# Editing a minibinder against Heteroderinae gluconokinase

The target is gluconokinase from Heteroderinae.

Target sequence: MVLPSVIIIGGVCGSGKSTIGKELAERIGYAFLDADDLHTDEAKAKMGRAESLSDAERMPWLARISEILNANTDEKFVVACSALKRKYRSALLNGKRSERDKAIVMLVVPEEILRQRTAQRRGHFANTNLIPSQLDDLELPSQNEQEESRVVIVDGTQKVDEIVEESIRKTEN

Starting binder sequence: MDDDRERFREEARKELARFMAEIRERLRRNGRSYTSAQSDLFQRVLKAYMEALDNPDAFDGFKRRADEILDEVDQ

Here is the predicted structure of the unmutated complex.
Amino acid sequence: MVLPSVIIIGGVCGSGKSTIGKELAERIGYAFLDADDLHTDEAKAKMGRAESLSDAERMPWLARISEILNANTDEKFVVACSALKRKYRSALLNGKRSERDKAIVMLVVPEEILRQRTAQRRGHFANTNLIPSQLDDLELPSQNEQEESRVVIVDGTQKVDEIVEESIRKTEN
Amino acid sequence: MDDDRERFREEARKELARFMAEIRERLRRNGRSYTSAQSDLFQRVLKAYMEALDNPDAFDGFKRRADEILDEVDQ
Repeated sequence: MVLPSVIIIGGVCGSGKSTIGKELAERIGYAFLDADDLHTDEAKAKMGRAESLSDAERMPWLARISEILNANTDEKFVVACSALKRKYRSALLNGKRSERDKAIVMLVVPEEILRQRTAQRRGHFANTNLIPSQLDDLELPSQNEQEESRVVIVDGTQKVDEIVEESIRKTEN
Repeated sequence: MDDDRERFREEARKELARFMAEIRERLRRNGRSYTSAQSDLFQRVLKAYMEALDNPDAFDGFKRRADEILDEVDQ
């Protein structure tokens, strides 16, 4: 029973990426990274105005994440990263680490629950305004993607412990 | 010129690896895994590292920032 050394927790804003990622990391003894902290100041400002990022704007950010993961192969990470499109997921999985050494767990949550979760925060209008664009960007992993790469889907409406246990089970060899 | 940029990026990678090894050792000495507070410190160092990758003039600042953050880890 072997876990990948990198587990990426993905999903739309409000899906629980950071909460699940932190709990999983603590449980398995991995370092936790929040990929939103790795955006440039310009990208953060744009998202603060509720503007979506283009593929051209996201690809350098994904490259920064991938560089950290590949340069630190002795470390084990849980990474919260939305990873909404298939090409973003492919970029995150590609690199000098073995392909079996990384996995992506996509948290899937109905829009109504995403809106409820984000409306409870102080910055709720900005976060809520990003939900439509992120849902438009979201490419749920197809069966082919799940078979060809280490990408799995987990129901993000479960209890935290259940999501963590399912994520471990689905990413183990 | 490209050699200088790559040498600088290599030095930045080495400094990040030094920080990660040191924080892991301090966690081991205290019998602890990563906590929320230590993950926050780690992410501050990563932000400085990312800035240093984009701006060679920021490298000395990155090294100093990483050392300052390590001094905070034993809390």

Every structure and binding outcome here is computed, and none has been measured.

## The second helix and the target's E75 loop

If the binder takes on Q43N and M50L, its engagement with the target is predicted to stay about the same. Both positions lie on its second helix. Q43 lies against target L33 and D34 and hydrogen-bonds to the D34 backbone, whereas the shorter asparagine only grazes F32 and L33. Leucine at 50 keeps methionine's contacts with target L38 and R64 but misses I68. Binder Y49 also leaves I68 and gains a hydrogen bond to target E67, which may offset the losses. The starting design remains the running best.

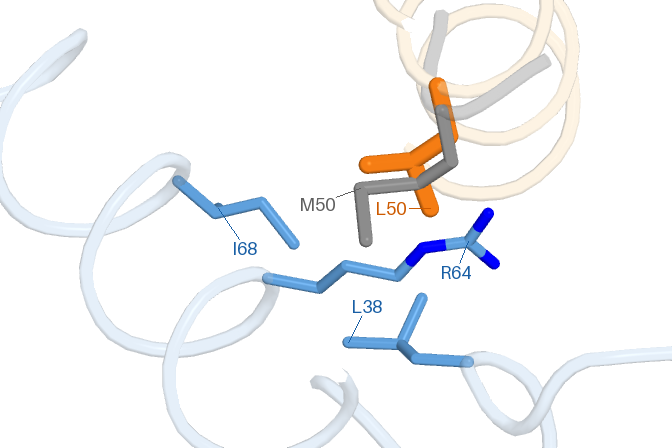
M50L beside target L38, R64 and I68, with the old side chain in gray, the new one in orange and target residues in blue. Only one of the repeated predictions is pictured each time, with dashes for its possible hydrogen bonds; the description keeps to bonds found in a majority of the models.

The R24E mutant probably binds less strongly, according to the prediction. R24, on the binder's first helix, forms a salt bridge with E75 in a target loop. Glutamate would turn that attraction into repulsion, a plausible reason why the mutant cannot be placed reliably on the target. The edit is dropped.

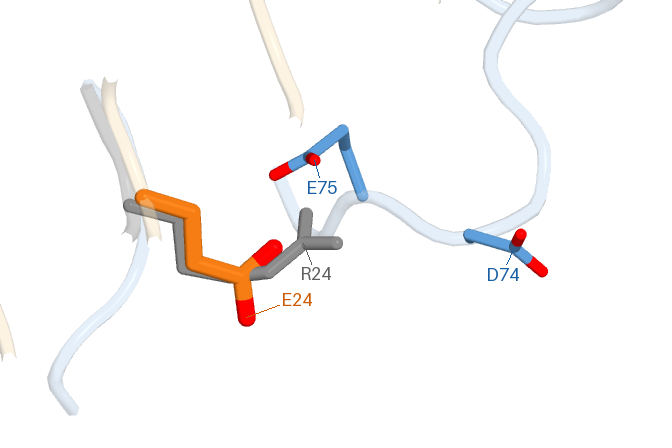
R24E laid onto the earlier design's pose, near target D74 and E75.

As I read the prediction, F42S with L46H is a loss for binding. On the second helix, F42 rests against target A31, and L46 against L33 and I68. Serine removes a large nonpolar ring, and histidine brings polar atoms into a greasy patch. Either could explain the mutant's uncertain placement, and neither is kept.

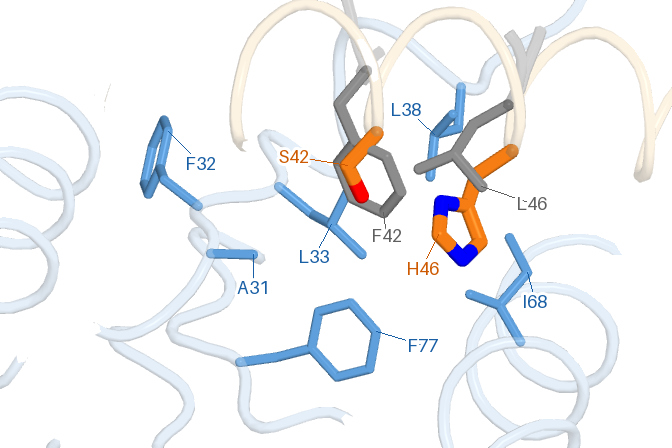
L46H and F42S among target A31, F32, L33, L38, I68 and F77.

Once the binder carries R24Q, it is expected to hold the target more loosely. Glutamine is long and polar but neutral, so it cannot replace the salt bridge to target E75, and no dependable binding mode emerges. This suggests that avoiding repulsion is not enough and that the positive charge itself matters. R24 stays.

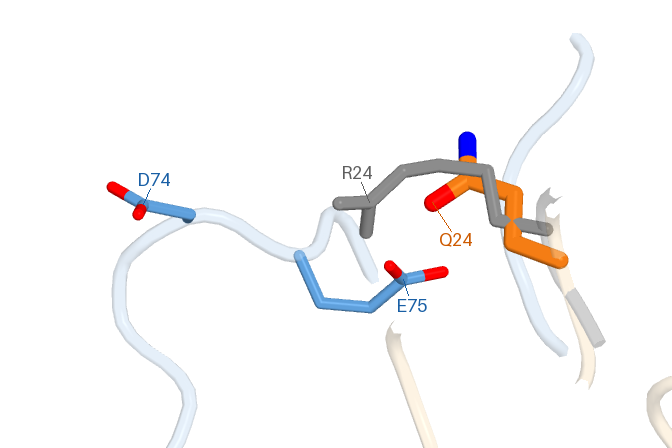
R24Q near target D74 and E75.

## Around the target's Y30 and A31

Should T35N be made, recognition of the target is predicted to improve. T35, at the start of the binder's second helix, has no consistent partner, and asparagine only brushes target E26 and Y30. Those light contacts hardly explain the gain, so a shift in how the helix sits may contribute. Binder S39 gains a hydrogen bond to the target's F32 backbone, and binder F42 reaches target E75. Less helpfully, binder Y34 leaves target A31, and binder E51 approaches the like-charged target D41. This mutant becomes the running best.

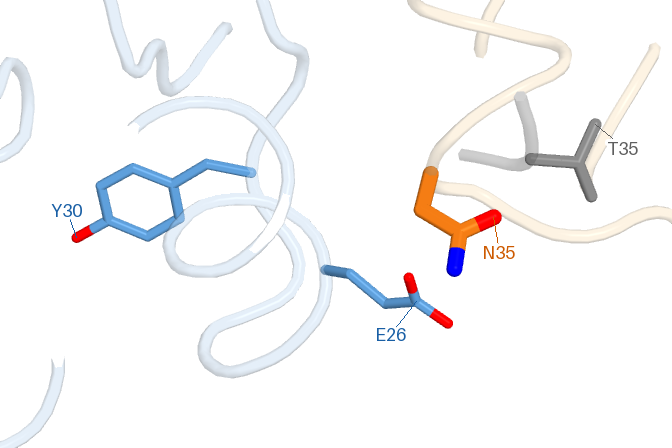
T35N near target E26 and Y30, with the old binder laid onto the new pose.

## The nonpolar face from I68 to F77 and its rim

Flag on L16V with R24E: a large predicted affinity loss. L16, on the first helix, leans on target I68, which the shorter valine may struggle to reach. R24E again reverses the charge facing target E75, and the mutant's position on the target becomes unclear. Since R24E is unfavorable by itself, valine's share is unknown. Both edits are discarded.

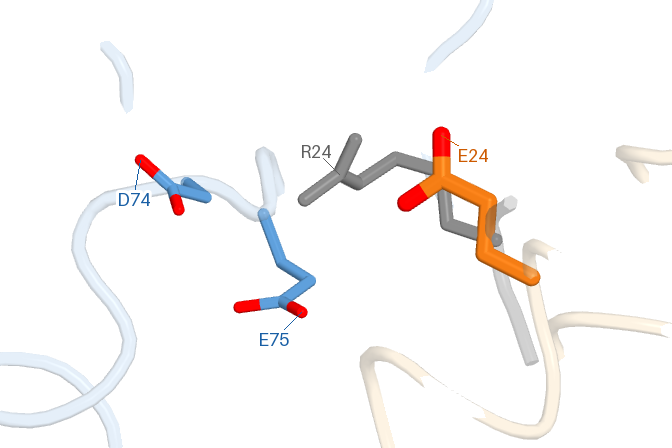
R24E beside target D74 and E75.

If the binder takes on L16N and L53T, its modelled engagement is severely impaired. L16 covers target I68, while L53 on the second helix lies along target R64, whose side chain has a nonpolar stem. Both replacements are more polar and offer less hydrocarbon surface, which may be why the model settles on no clear arrangement. Their effects cannot be separated, and both leucines stay.

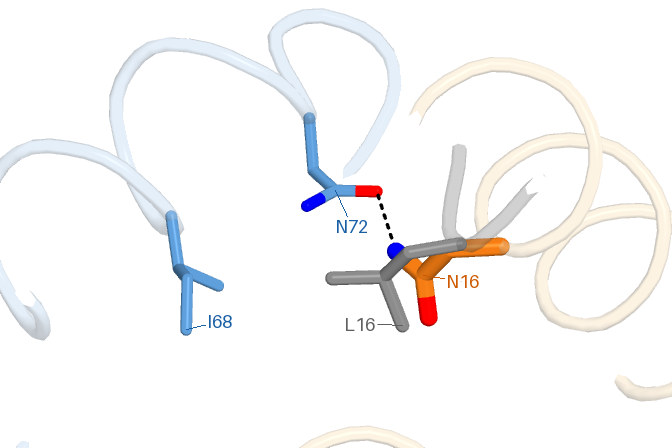
L16N near target I68 and N72.

The mutant with A17T and M50D is predicted to bind far less strongly. A17, on the first helix, only skims target A71 and N72, whereas M50 fits against L38, R64 and I68. The mutant has no trustworthy placement. Aspartate is the natural suspect, because it puts a short, charged group on a largely nonpolar surface, but threonine may contribute too. Neither edit is carried forward.

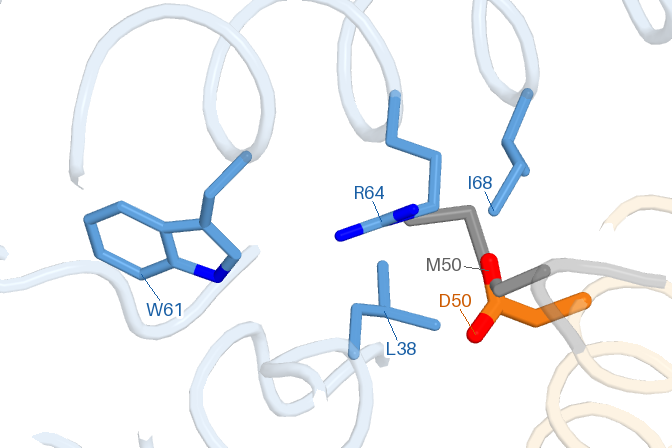
M50D among target L38, W61, R64 and I68.

My reading of F42A is a large predicted loss for binding. In the running best, the F42 ring touches target A31, E75 and F77. Alanine leaves only a methyl group, and the model no longer docks the binder with confidence. This single edit suggests that nonpolar bulk is needed here, which also fits the earlier result with serine. F42 is retained.

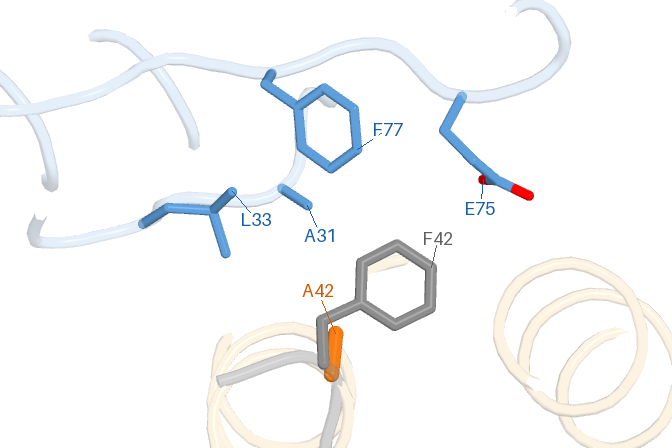
F42A laid onto the earlier design's pose, near target A31, L33, E75 and F77.

Once Q38H and Y49D are introduced, the binder is expected to grip the target much more loosely. Both lie on the second helix, where Q38 makes glancing contact with target A31 and E75, and Y49 rests on I68. Aspartate would replace an aromatic cover for that isoleucine with a charge. That could account for the unresolved binding mode, although histidine's part is untested. The running best is unchanged.

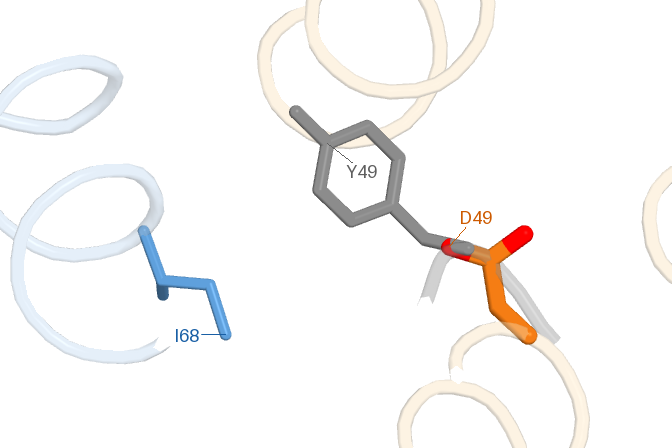
Y49D beside target I68.

Should M20R be made, predicted recognition deteriorates sharply. M20 extends from the first helix to target N72 and F77, and the arginine mutant finds no convincing fit. Although the acidic target E75 is nearby, this spot seems to call for a flexible nonpolar chain, perhaps because burying a charge beside F77 is costly. Methionine stays.

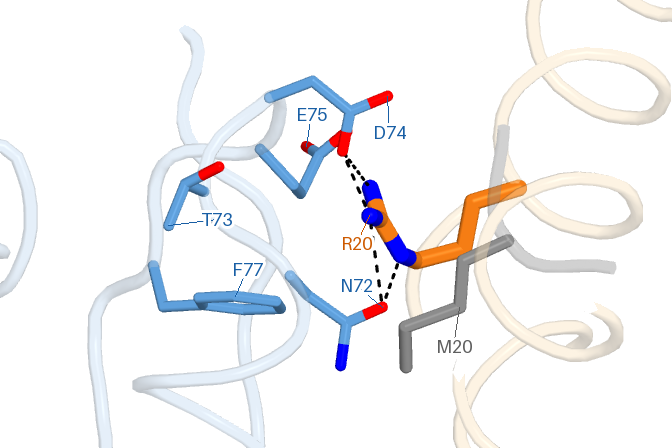
M20R among target N72, T73, D74, E75 and F77.

Flag on R24M: a large drop in computed affinity. In the running best, R24 both lies against target E75 and pairs with its charge. Methionine could supply much of the reach but none of the charge, and the complex is again poorly defined. With glutamate and glutamine also unfavorable, the missing salt bridge is the simplest shared explanation. The edit is set aside.

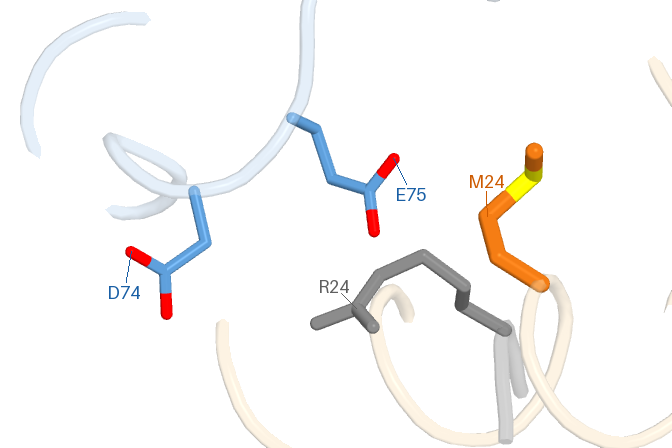
R24M near target D74 and E75.

If the binder takes on A17V, its engagement is predicted to be enhanced. Alanine scarcely reaches target A71 and N72, while valine sits properly against both. Its extra methyl groups appear to fill a small gap between the first helix and the target. The similarly shaped threonine appears only alongside M50D, so that result says little about this position. A17V joins T35N in the running best.

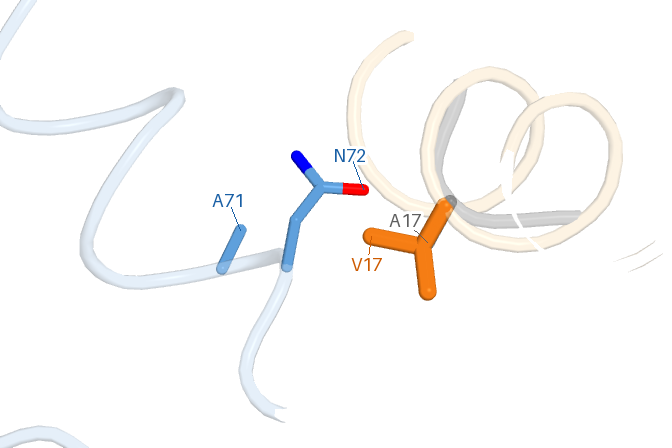
A17V beside target A71 and N72.

## The acidic edge at D34 and D37

The mutant with Y34L and K47R probably binds more strongly, going by the model. Y34, in the loop between the binder's helices, touches target G29 and Y30, while leucine makes no lasting contact. On the second helix, K47 only grazes target L38, but arginine forms a salt bridge with D37, despite lying near the positive target K44. Binder Q43 also gains contact with target D34 and a hydrogen bond to D37, and binder L46 reaches target L38. These additions plausibly outweigh the lost loop contacts, though neither edit is tested alone. Both enter the running best.

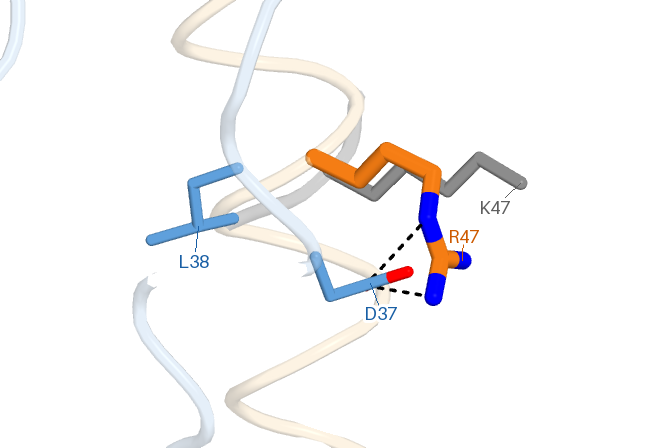
K47R near target D37 and L38.

I take Q43D with L53F to be a large loss for predicted binding. Q43 now hydrogen-bonds to the target's D34 backbone and to D37. Aspartate is shorter, lacks glutamine's donor group and would set a negative charge beside those acids. Phenylalanine, meanwhile, may be too bulky where L53 meets target R64. The mutant cannot be positioned reliably, and either edit could be responsible. Both are dropped.

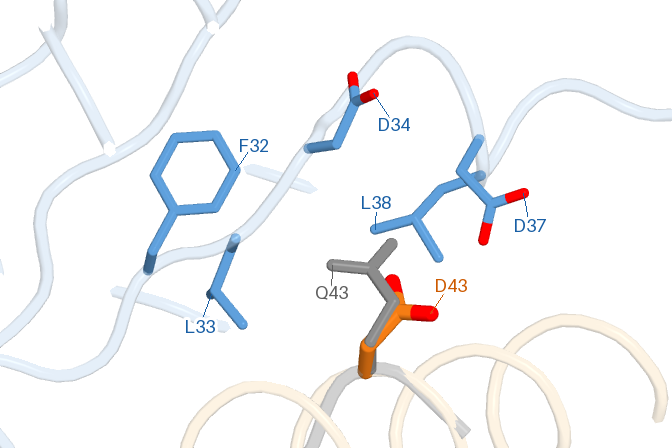
Q43D laid onto the earlier design's pose, near target F32, L33, D34, D37 and L38.

## The flanks at A71 and A31

Once R13L and Q38F are in place, the binder is predicted to hold the target more tightly. R13, on the first helix, starts out paired with target E67, but in the running best it simply rests against A71, a contact leucine keeps without a charge. Phenylalanine at 38 keeps glutamine's contact with target A31 and adds E75. Binder M20 gains target T73 and E75, and binder N35 hydrogen-bonds to the target's G29 backbone. In exchange, binder V17 leaves A71, and binder F42 gives up A31 and E75, which F38 now covers. Better nonpolar coverage may explain the gain, but the credit cannot be divided. Both edits are kept.

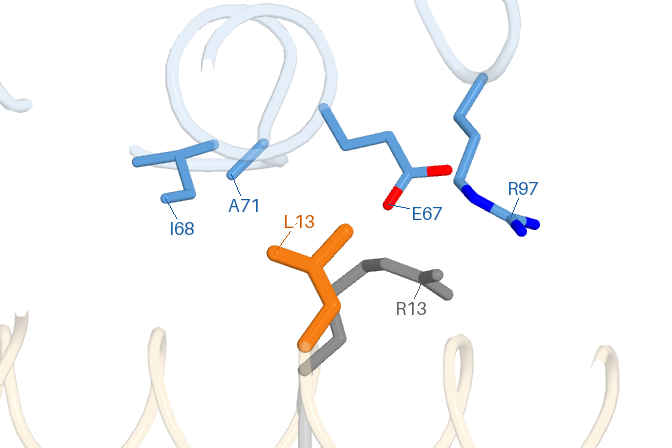
R13L among target E67, I68, A71 and R97.

## The whole interface

The best design overall carries R13L, A17V, Y34L, T35N, Q38F and K47R. It is predicted to bind far better than the starting design, and its interface is modelled with confidence.

Final binder sequence: MDDDRERFREEALKELVRFMAEIRERLRRNGRSLNSAFSDLFQRVLRAYMEALDNPDAFDGFKRRADEILDEVDQ

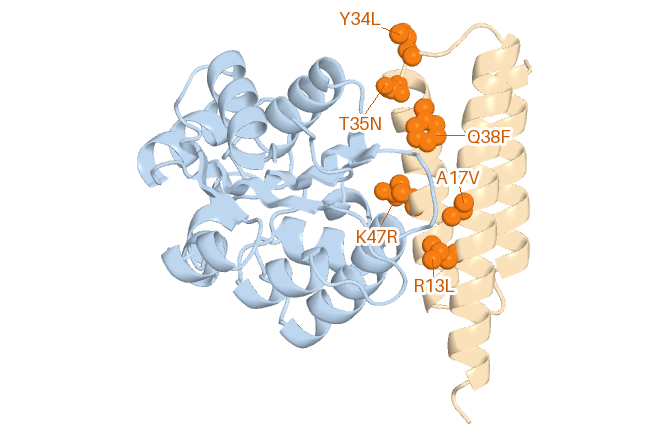
The final complex, with the target in pale blue, the binder in pale orange and the side chains that differ from the start as orange spheres.

The predictions favor a nonpolar center, with binder L16, M20, F42, L46, Y49 and M50 covering target L33, L38, I68 and F77. Single edits support M20 and F42 directly, while evidence for the others comes from contacts and paired edits. On the flanks, the favored residues are valine at 17 and, as a pair, leucine at 13 and phenylalanine at 38. Binder L53 adds nonpolar contact along target R64.

Around that center, the models favor complementary charges. Binder R24 pairs with target E75, and binder R47 with target D37 and D41. Binder D54 meets target R64, and binder E6 and E10 meet target R97, though these positions are never edited. Neutral polar side chains at binder N35, S39 and Q43 hydrogen-bond to the target backbone at G29, F32 and D34, respectively.

The predictions argue against losing the positive charge at 24, shrinking F42 or putting arginine at 20. Less directly, they warn against polar or charged residues in the nonpolar center and against an acid at 43, facing the target's own aspartates.